# Editing a minibinder against a DUF4178 domain-containing protein

The target is a DUF4178 domain-containing protein from Bacteroidota.

Target sequence: MIKENILVSHNQIIIRSIPFDLEKQTWTEKDIEDGVIWNKDYIVLDPLVDDSFGCWFFINKTDKVEISPDSIRAAVFPFEVLNYDDFSINTVAESIKLYRDLKVDEISEKEKGKYYPLNKIETINFEPGSYSLLYEVCLGKPEQDISEEEVYYRFTFVRDDNPIFKVLKEDEYGWNFETNLNLETKKLENVNSQ

Starting binder: GLVVRVEQAGEHVFVVRVSENDDPATERVVIIRIFKNPRGEKRAAAWIVLPEGVVPPNNIYPGVPDDPDELYEFLRDVALEELEEYDAQ

Predicted complex (target, then binder):
């Protein structure tokens, strides 16, 4: 299990297994209402939070989809792990690289400065293929010995040959996922054309 | 003078169009979503729609009114504030 403290800002959390692509991060009215821009290899989530804040991300690979006790919003997304070099969970400012068992000493001394301040290299063994990605917004105590509840996030990958969209926990103003989310790459829509 | 038009585009999504004298060449568009943060407090986030792309939220606004008439005034104020801040950058 990977545990990282990261800055969330600009109402965006990105899970991708392909290179950064600004076009896949361009919100339409429908995406804003849904709270997600979904592509099978590039997901942008609106975390529905206040301004920028540092919080804990918990990243795990498990055998089953199971909501944690602190979960207040939860959904399952189909996700494909395609390219290890690009497999990451990002915010606007920071990135958590989800490389297959890459050791830090495989990175040159010159390159280490590029990764440690902003990009962290973690060790979870991910096979390429299809997954159910369980995304949870949590309110609770992500660390021992803290007095106040904190907002934090869980990302759980479950190998799944036939992943489906499913909203597991929602509230009135939370995610408004339609049951038939398009599994293919969406085209950008110009709001001014309406 | 400034003309501001508010249209509800979804259950919690509003489109605010701002122009000078209803001139289409001056029209600017802001999409606003009302949501609750993880602690259950109502908030507003704004996306600025430009020809070259959509600018994601930079500010989150508290104080979302329950009254529909007050809500429309609030949405107008959020859109104008976001456009003003964007232009000042």
């Amino acid at each position: 299990m990977i545990k990282e403290n990261i800055l969330v800002s600009h109402n965006q959390i990105i899970i991708r297994s392909i290179p950064f692509d600004l076009e896949k991060q361009t919100w339409t009215e429908k995406d804003i209402e849904d709270g997600v821009i979904w592509n099978k290899d590039y997901i942008v989530l609106d975390p529905l939070v206040d301004d920028s804040f540092g919080c804990w991300f918990f990243i795990n690979k498990t055998d089953k989809v199971e909501i944690s006790p602190d979960s207040i919003r939860a959904a399952v997304f189909p996700f494909e792990v395609l390219n290890y070099d690009d497999f990451s969970i990002n915010t606007v400012a920071e990135s958590i690289k989800l490389y297959r068992d890459l050791k830090v000493d495989e990175i040159s001394e010159k390159e280490k400065g590029k990764y440690y301040p902003l990009n962290k290299i973690e060790t979870i063994n991910f096979e390429p293929g299809s997954y159910s990605l369980l995304y949870e917004v949590c309110l609770g105590k992500p660390e021992q010995d803290i007095s106040e509840e904190e907002v934090y996030y869980r990302f759980t990958f479950v190998r799944d040959d036939n992943p489906i969209f499913k909203v597991l926990k929602e509230d009135e103003y939370g995610w408004n996922f339609e049951t038939n989310l398009n599994l293919e790459t969406k085209k950008l829509e110009n709001v001014n054309s309406q | 003078g400034l003309v501001v038009r508010v249209e509800q585009a979804g259950e919690h999504v509003f489109v605010v169009r701002v122009s000078e004298n209803d001139d289409p060449a001056t029209e600017r568009v802001v999409i606003i979503r009302i949501f609750k943060n993880p602690r259950g407090e109502k908030r507003a986030a704004a996306w600025i729609v430009l020809p070259e792309g959509v600018v994601p939220p930079n500010n989150i606004y508290p104080g979302v009114p329950d009254d529909p008439d007050e809500l429309y005034e609030f949405l107008r104020d959020v859109a104008l504030e976001e456009l003003e801040e964007y232009d000042a950058q």

Nothing here is measured in a binding experiment; all structures and outcomes are computed predictions.

## 1. I31V

Q: What does I31V, in the binder's third strand, do to binding?

A: It is predicted to weaken binding. I31 rests against target E29 and I32, whereas valine, one carbon smaller, reaches only I32. Binder K42 gains contact with target Y173, but the lost reach probably matters more. The starting design remains the running best.

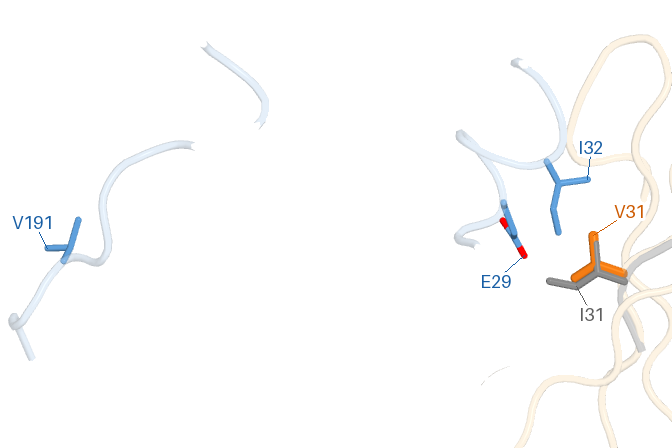
I31V near target E29, I32 and V191, with the old side chain gray, the new one orange and target residues blue. Each close-up shows one of several predicted models, with close polar atoms joined by dashes; the description keeps to bonds found in a majority of the models.

## 2. N37M

Q: How does N37M, further along that strand, fare?

A: Affinity is expected to be greatly reduced. N37 lies against target D50 and hydrogen-bonds to it, while the mutant has no reliable bound arrangement. Methionine's side chain cannot donate that bond, suggesting that this acidic spot needs a polar partner. N37 stays.

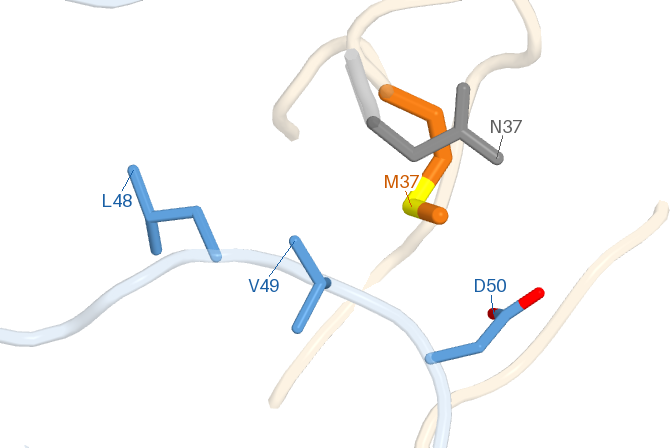
N37M beside target L48, V49 and D50.

## 3. N58T

Q: What follows from the binder loop edit N58T?

A: Predicted binding is essentially unchanged. N58 touches target H10 and hydrogen-bonds to it; threonine only grazes it. Binder H12 also loses its bond to the target E172 backbone, and binder N37 its packing against target D50. These contacts seem to carry little weight here, and the edit is not kept.

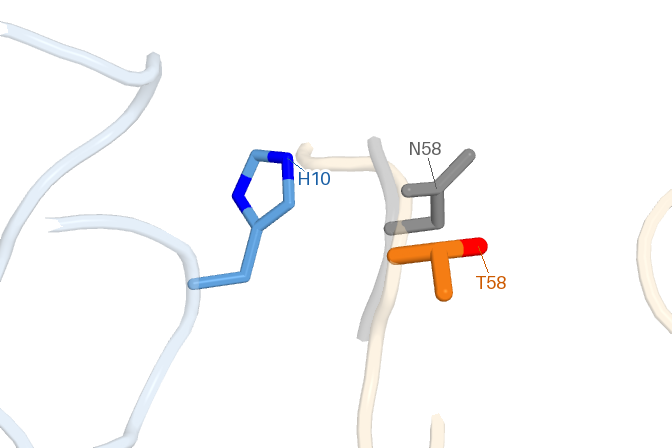
N58T next to target H10.

## 4. K36F

Q: K36F exchanges a charge for an aromatic ring in the third strand. What is the effect?

A: Affinity is expected to stay about level. Both residues lean on target Y173 and use their backbone to hydrogen-bond to target R73. The ring plausibly stands in for lysine's hydrocarbon stem, while the backbone bond needs neither side chain. The running best retains K36.

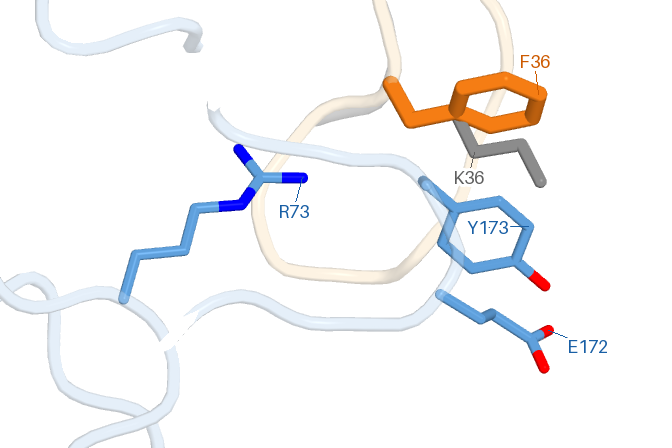
K36F with target R73, E172 and Y173.

## 5. R17N

Q: What happens with R17N, in the binder's second strand?

A: The edit is expected to reduce affinity and is dropped. Neither residue makes steady contact with the target. The bond from binder H12 to target E172 disappears, but it also does in the neutral mutants N58T and K36F, so the contacts do not explain this result.

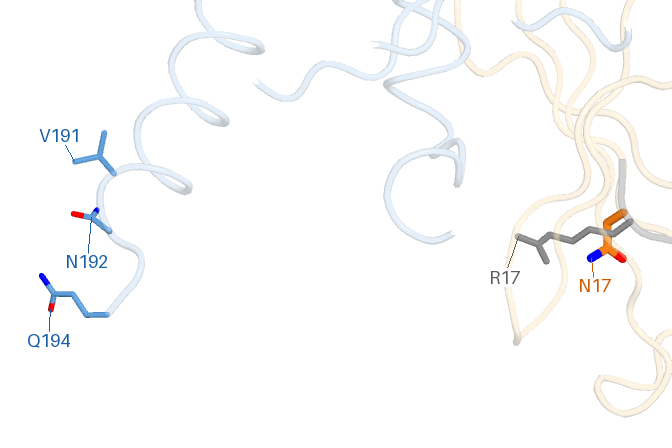
R17N shown with target V191, N192 and Q194.

## 6. V13D

Q: V13D places an acid in the second strand. How does binding respond?

A: Weaker binding is predicted. V13 sits against target E33, and aspartate turns that contact into a close approach of negative charges. Repulsion is the likely cost, although binder N58 also loses its packing against target H10. V13 stays.

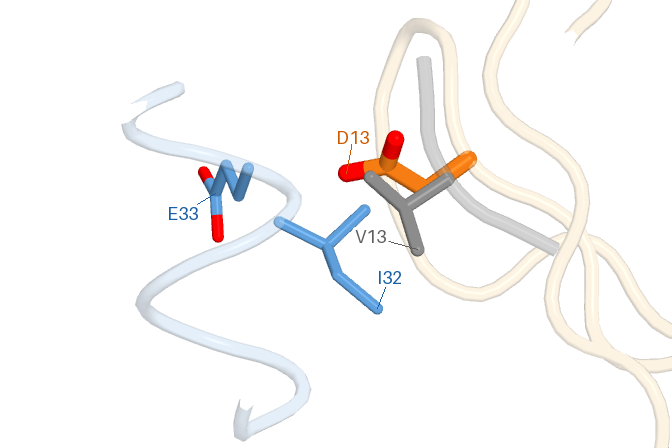
V13D beside target I32 and E33.

## 7. K42G

Q: What comes of K42G, in the binder's fourth strand?

A: It is predicted to weaken binding severely, and is discarded. K42 only brushes target Y173, yet the mutant cannot be placed on the target with confidence. So faint a contact hardly accounts for the loss. Glycine is flexible and generally a poor strand former, so it may unsettle the binder's sheet.

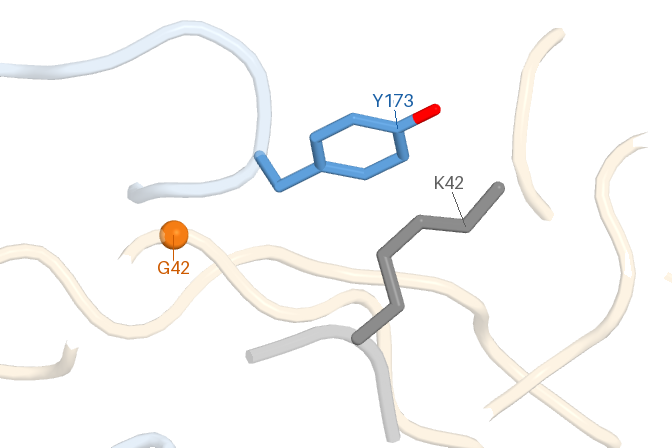
K42G laid onto the earlier design's pose, near target Y173.

## 8. W47Y

Q: W47Y swaps one aromatic for another in the fourth strand. What results?

A: Reduced affinity is expected. Like tryptophan, tyrosine contacts target W27 and I32, and it adds a hydrogen bond to target D46, while binder N58 loses its packing against target H10. Tryptophan's broader ring may cover this hydrophobic patch in a way the new bond cannot replace. The starting design is still the running best.

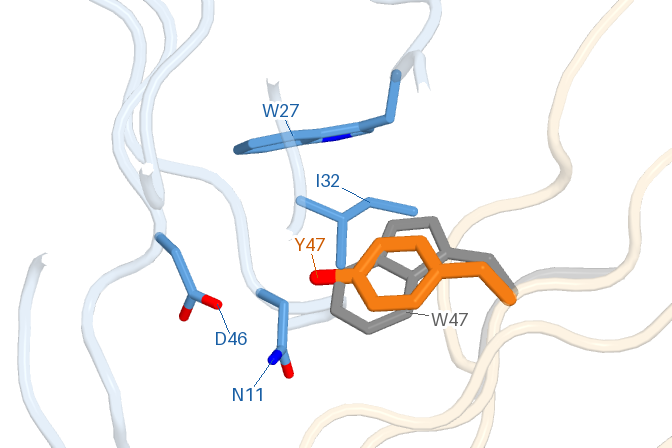
W47Y among target N11, W27, I32 and D46.

## 9. I31M

Q: Back at binder position 31, what does I31M do?

A: I31M is predicted to strengthen binding, and this mutant becomes the running best. Methionine keeps isoleucine's contacts with target E29 and I32. Elsewhere, binder E11 and H12 gain backbone hydrogen bonds to target E33, though E11 brings its negative charge near E33 and binder N58 loses its bond to target H10. The longer, unbranched chain may let the binder settle more closely against this target helix.

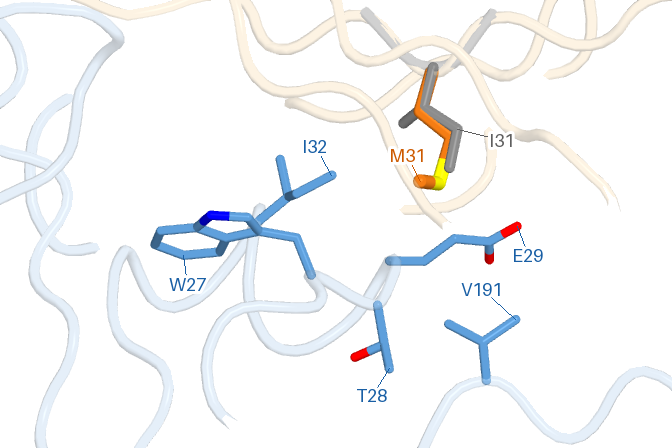
I31M with target W27, T28, E29 and I32.

## 10. V49R

Q: With I31M in place, what is the effect of V49R in the binder's fourth strand?

A: It is expected to enhance affinity. Binder V49 has no lasting target contact, but arginine forms a salt bridge with target E29. Its length and complementary charge probably explain the gain. Around target H10, binder N58 regains its hydrogen bond but loses packing, and binder P57 loses a backbone bond. The running best is now I31M+V49R.

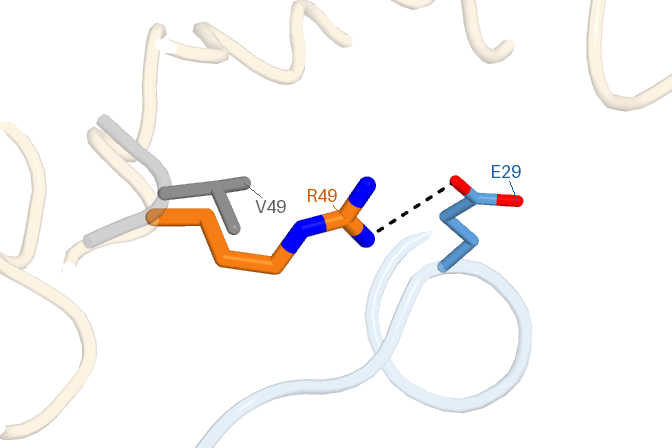
Binder edit V49R with target E29.

## 11. W47F

Q: How does W47F compare with the running best?

A: Binding is predicted to weaken, so W47 stays. Phenylalanine still touches target W27 and I32, but other contacts shift: binder V54 gains W27, while binder R33 loses its bond to the target Y173 backbone, and binder P38 and P56 lose target I72 and H10, respectively. Together with W47Y, this suggests that the site favors tryptophan's larger ring.

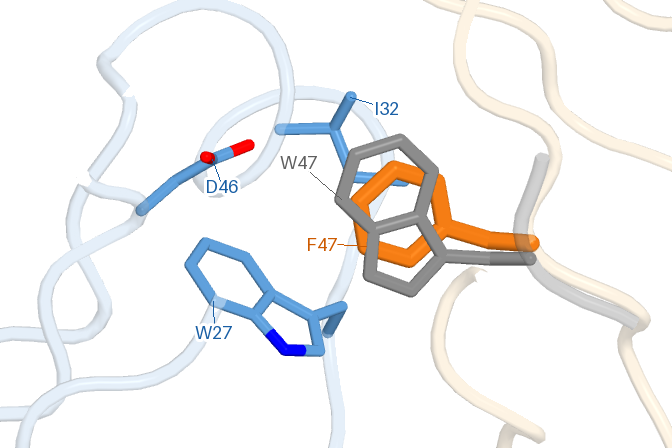
W47F beside target W27, I32 and D46.

## 12. R39H

Q: What does the binder loop edit R39H change?

A: Expected affinity hardly moves. R39 hydrogen-bonds to the backbone of target E149, whereas histidine only skims target L139 and V151. The arginine bond therefore appears dispensable. With no advantage, the edit is not carried forward.

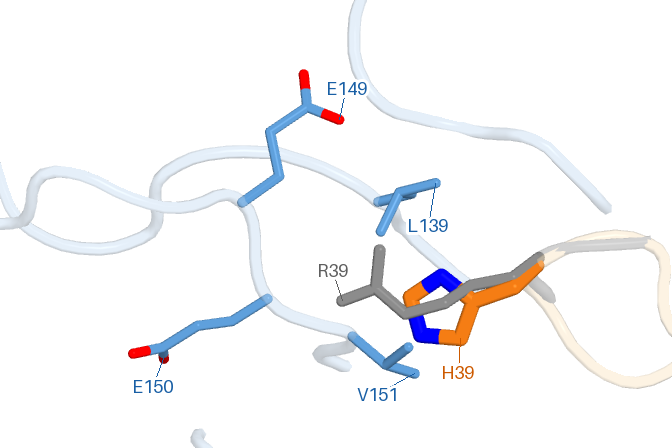
R39H near target L139, E149, E150 and V151.

## 13. V54F

Q: V54F enlarges a side chain in the fifth strand. How does the mutant fare?

A: The edit is expected to reduce affinity. V54 contacts target T26; phenylalanine instead lies along target W27, T28, E29 and I32, with a hydrogen bond between its backbone and that of W27. Binder R33 also gains a salt bridge to target D46. However, binder E11 and H12 lose their backbone bonds to target E33, so the bulky ring may win its contacts by disturbing the fit elsewhere. V54 stays.

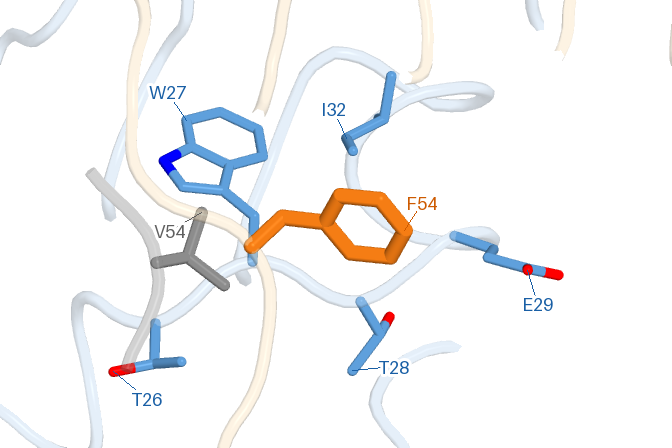
V54F along target T26, W27, T28, E29 and I32.

## 14. R33E

Q: R33E reverses a charge in the binder's third strand. What follows?

A: Far weaker binding is predicted. Binder R33 rests on target I32 and hydrogen-bonds to the backbones of target I32, E33, Y173 and G174. With glutamate, no dependable complex emerges. A carboxylate cannot donate hydrogen bonds to backbone carbonyls, so the edit probably removes an anchor spanning separate stretches of the target. R33 is retained.

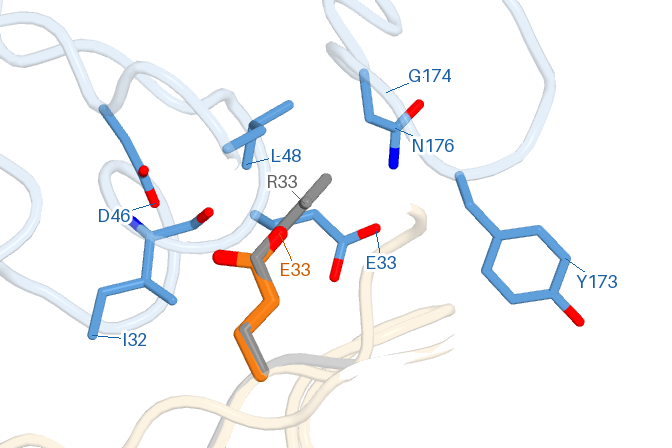
R33E laid onto the earlier design's pose, with target I32, E33, Y173 and G174.

## 15. P38E

Q: P38E places an acid in a binder loop. What is the effect?

A: Enhanced affinity is expected, and the edit joins the running best. P38 nestles against target V49, I72 and V151. Glutamate gives up I72, keeps the others and hydrogen-bonds to the backbone of target D50. That bond, perhaps helped by a more flexible loop, apparently outweighs the nearness of D50's negative charge.

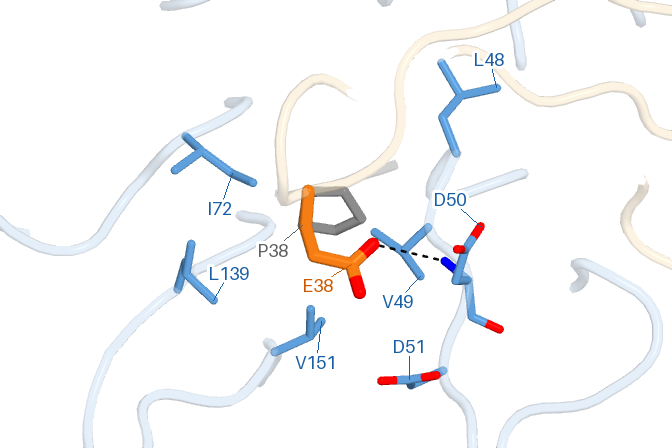
P38E among target V49, D50, I72 and V151.

## The resulting design

The best design overall is I31M+P38E+V49R, predicted to bind far more strongly than the start.

Final binder: GLVVRVEQAGEHVFVVRVSENDDPATERVVMIRIFKNERGEKRAAAWIRLPEGVVPPNNIYPGVPDDPDELYEFLRDVALEELEEYDAQ

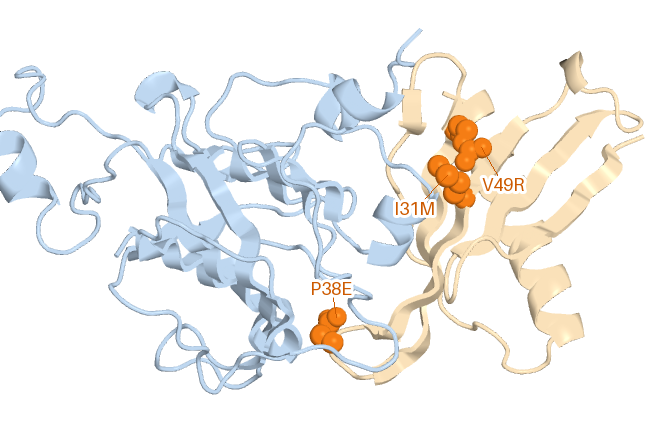
The final complex, with the target pale blue, the binder pale orange and the side chains changed by I31M+P38E+V49R as orange spheres.

## What this target wants

Along the target helix bearing E29, I32 and E33, the predictions favor a long hydrophobic methionine at binder position 31, a positive arginine at 49 and valine over an acid at 13. Tryptophan at 47 is preferred against target W27 and I32. Hydrogen-bond donors appear central, with binder R33 engaging the target backbone and N37 engaging target D50, while glutamate at 38 supplies an acceptor for the D50 backbone. Binder positions 36, 39 and 58 tolerate the replacements tried.

The predictions disfavor a shorter chain at binder position 31, smaller rings at 47, a bulky ring at 54 and asparagine in place of R17. They count most heavily against an acid at 33, methionine at 37 and glycine in the strand at 42.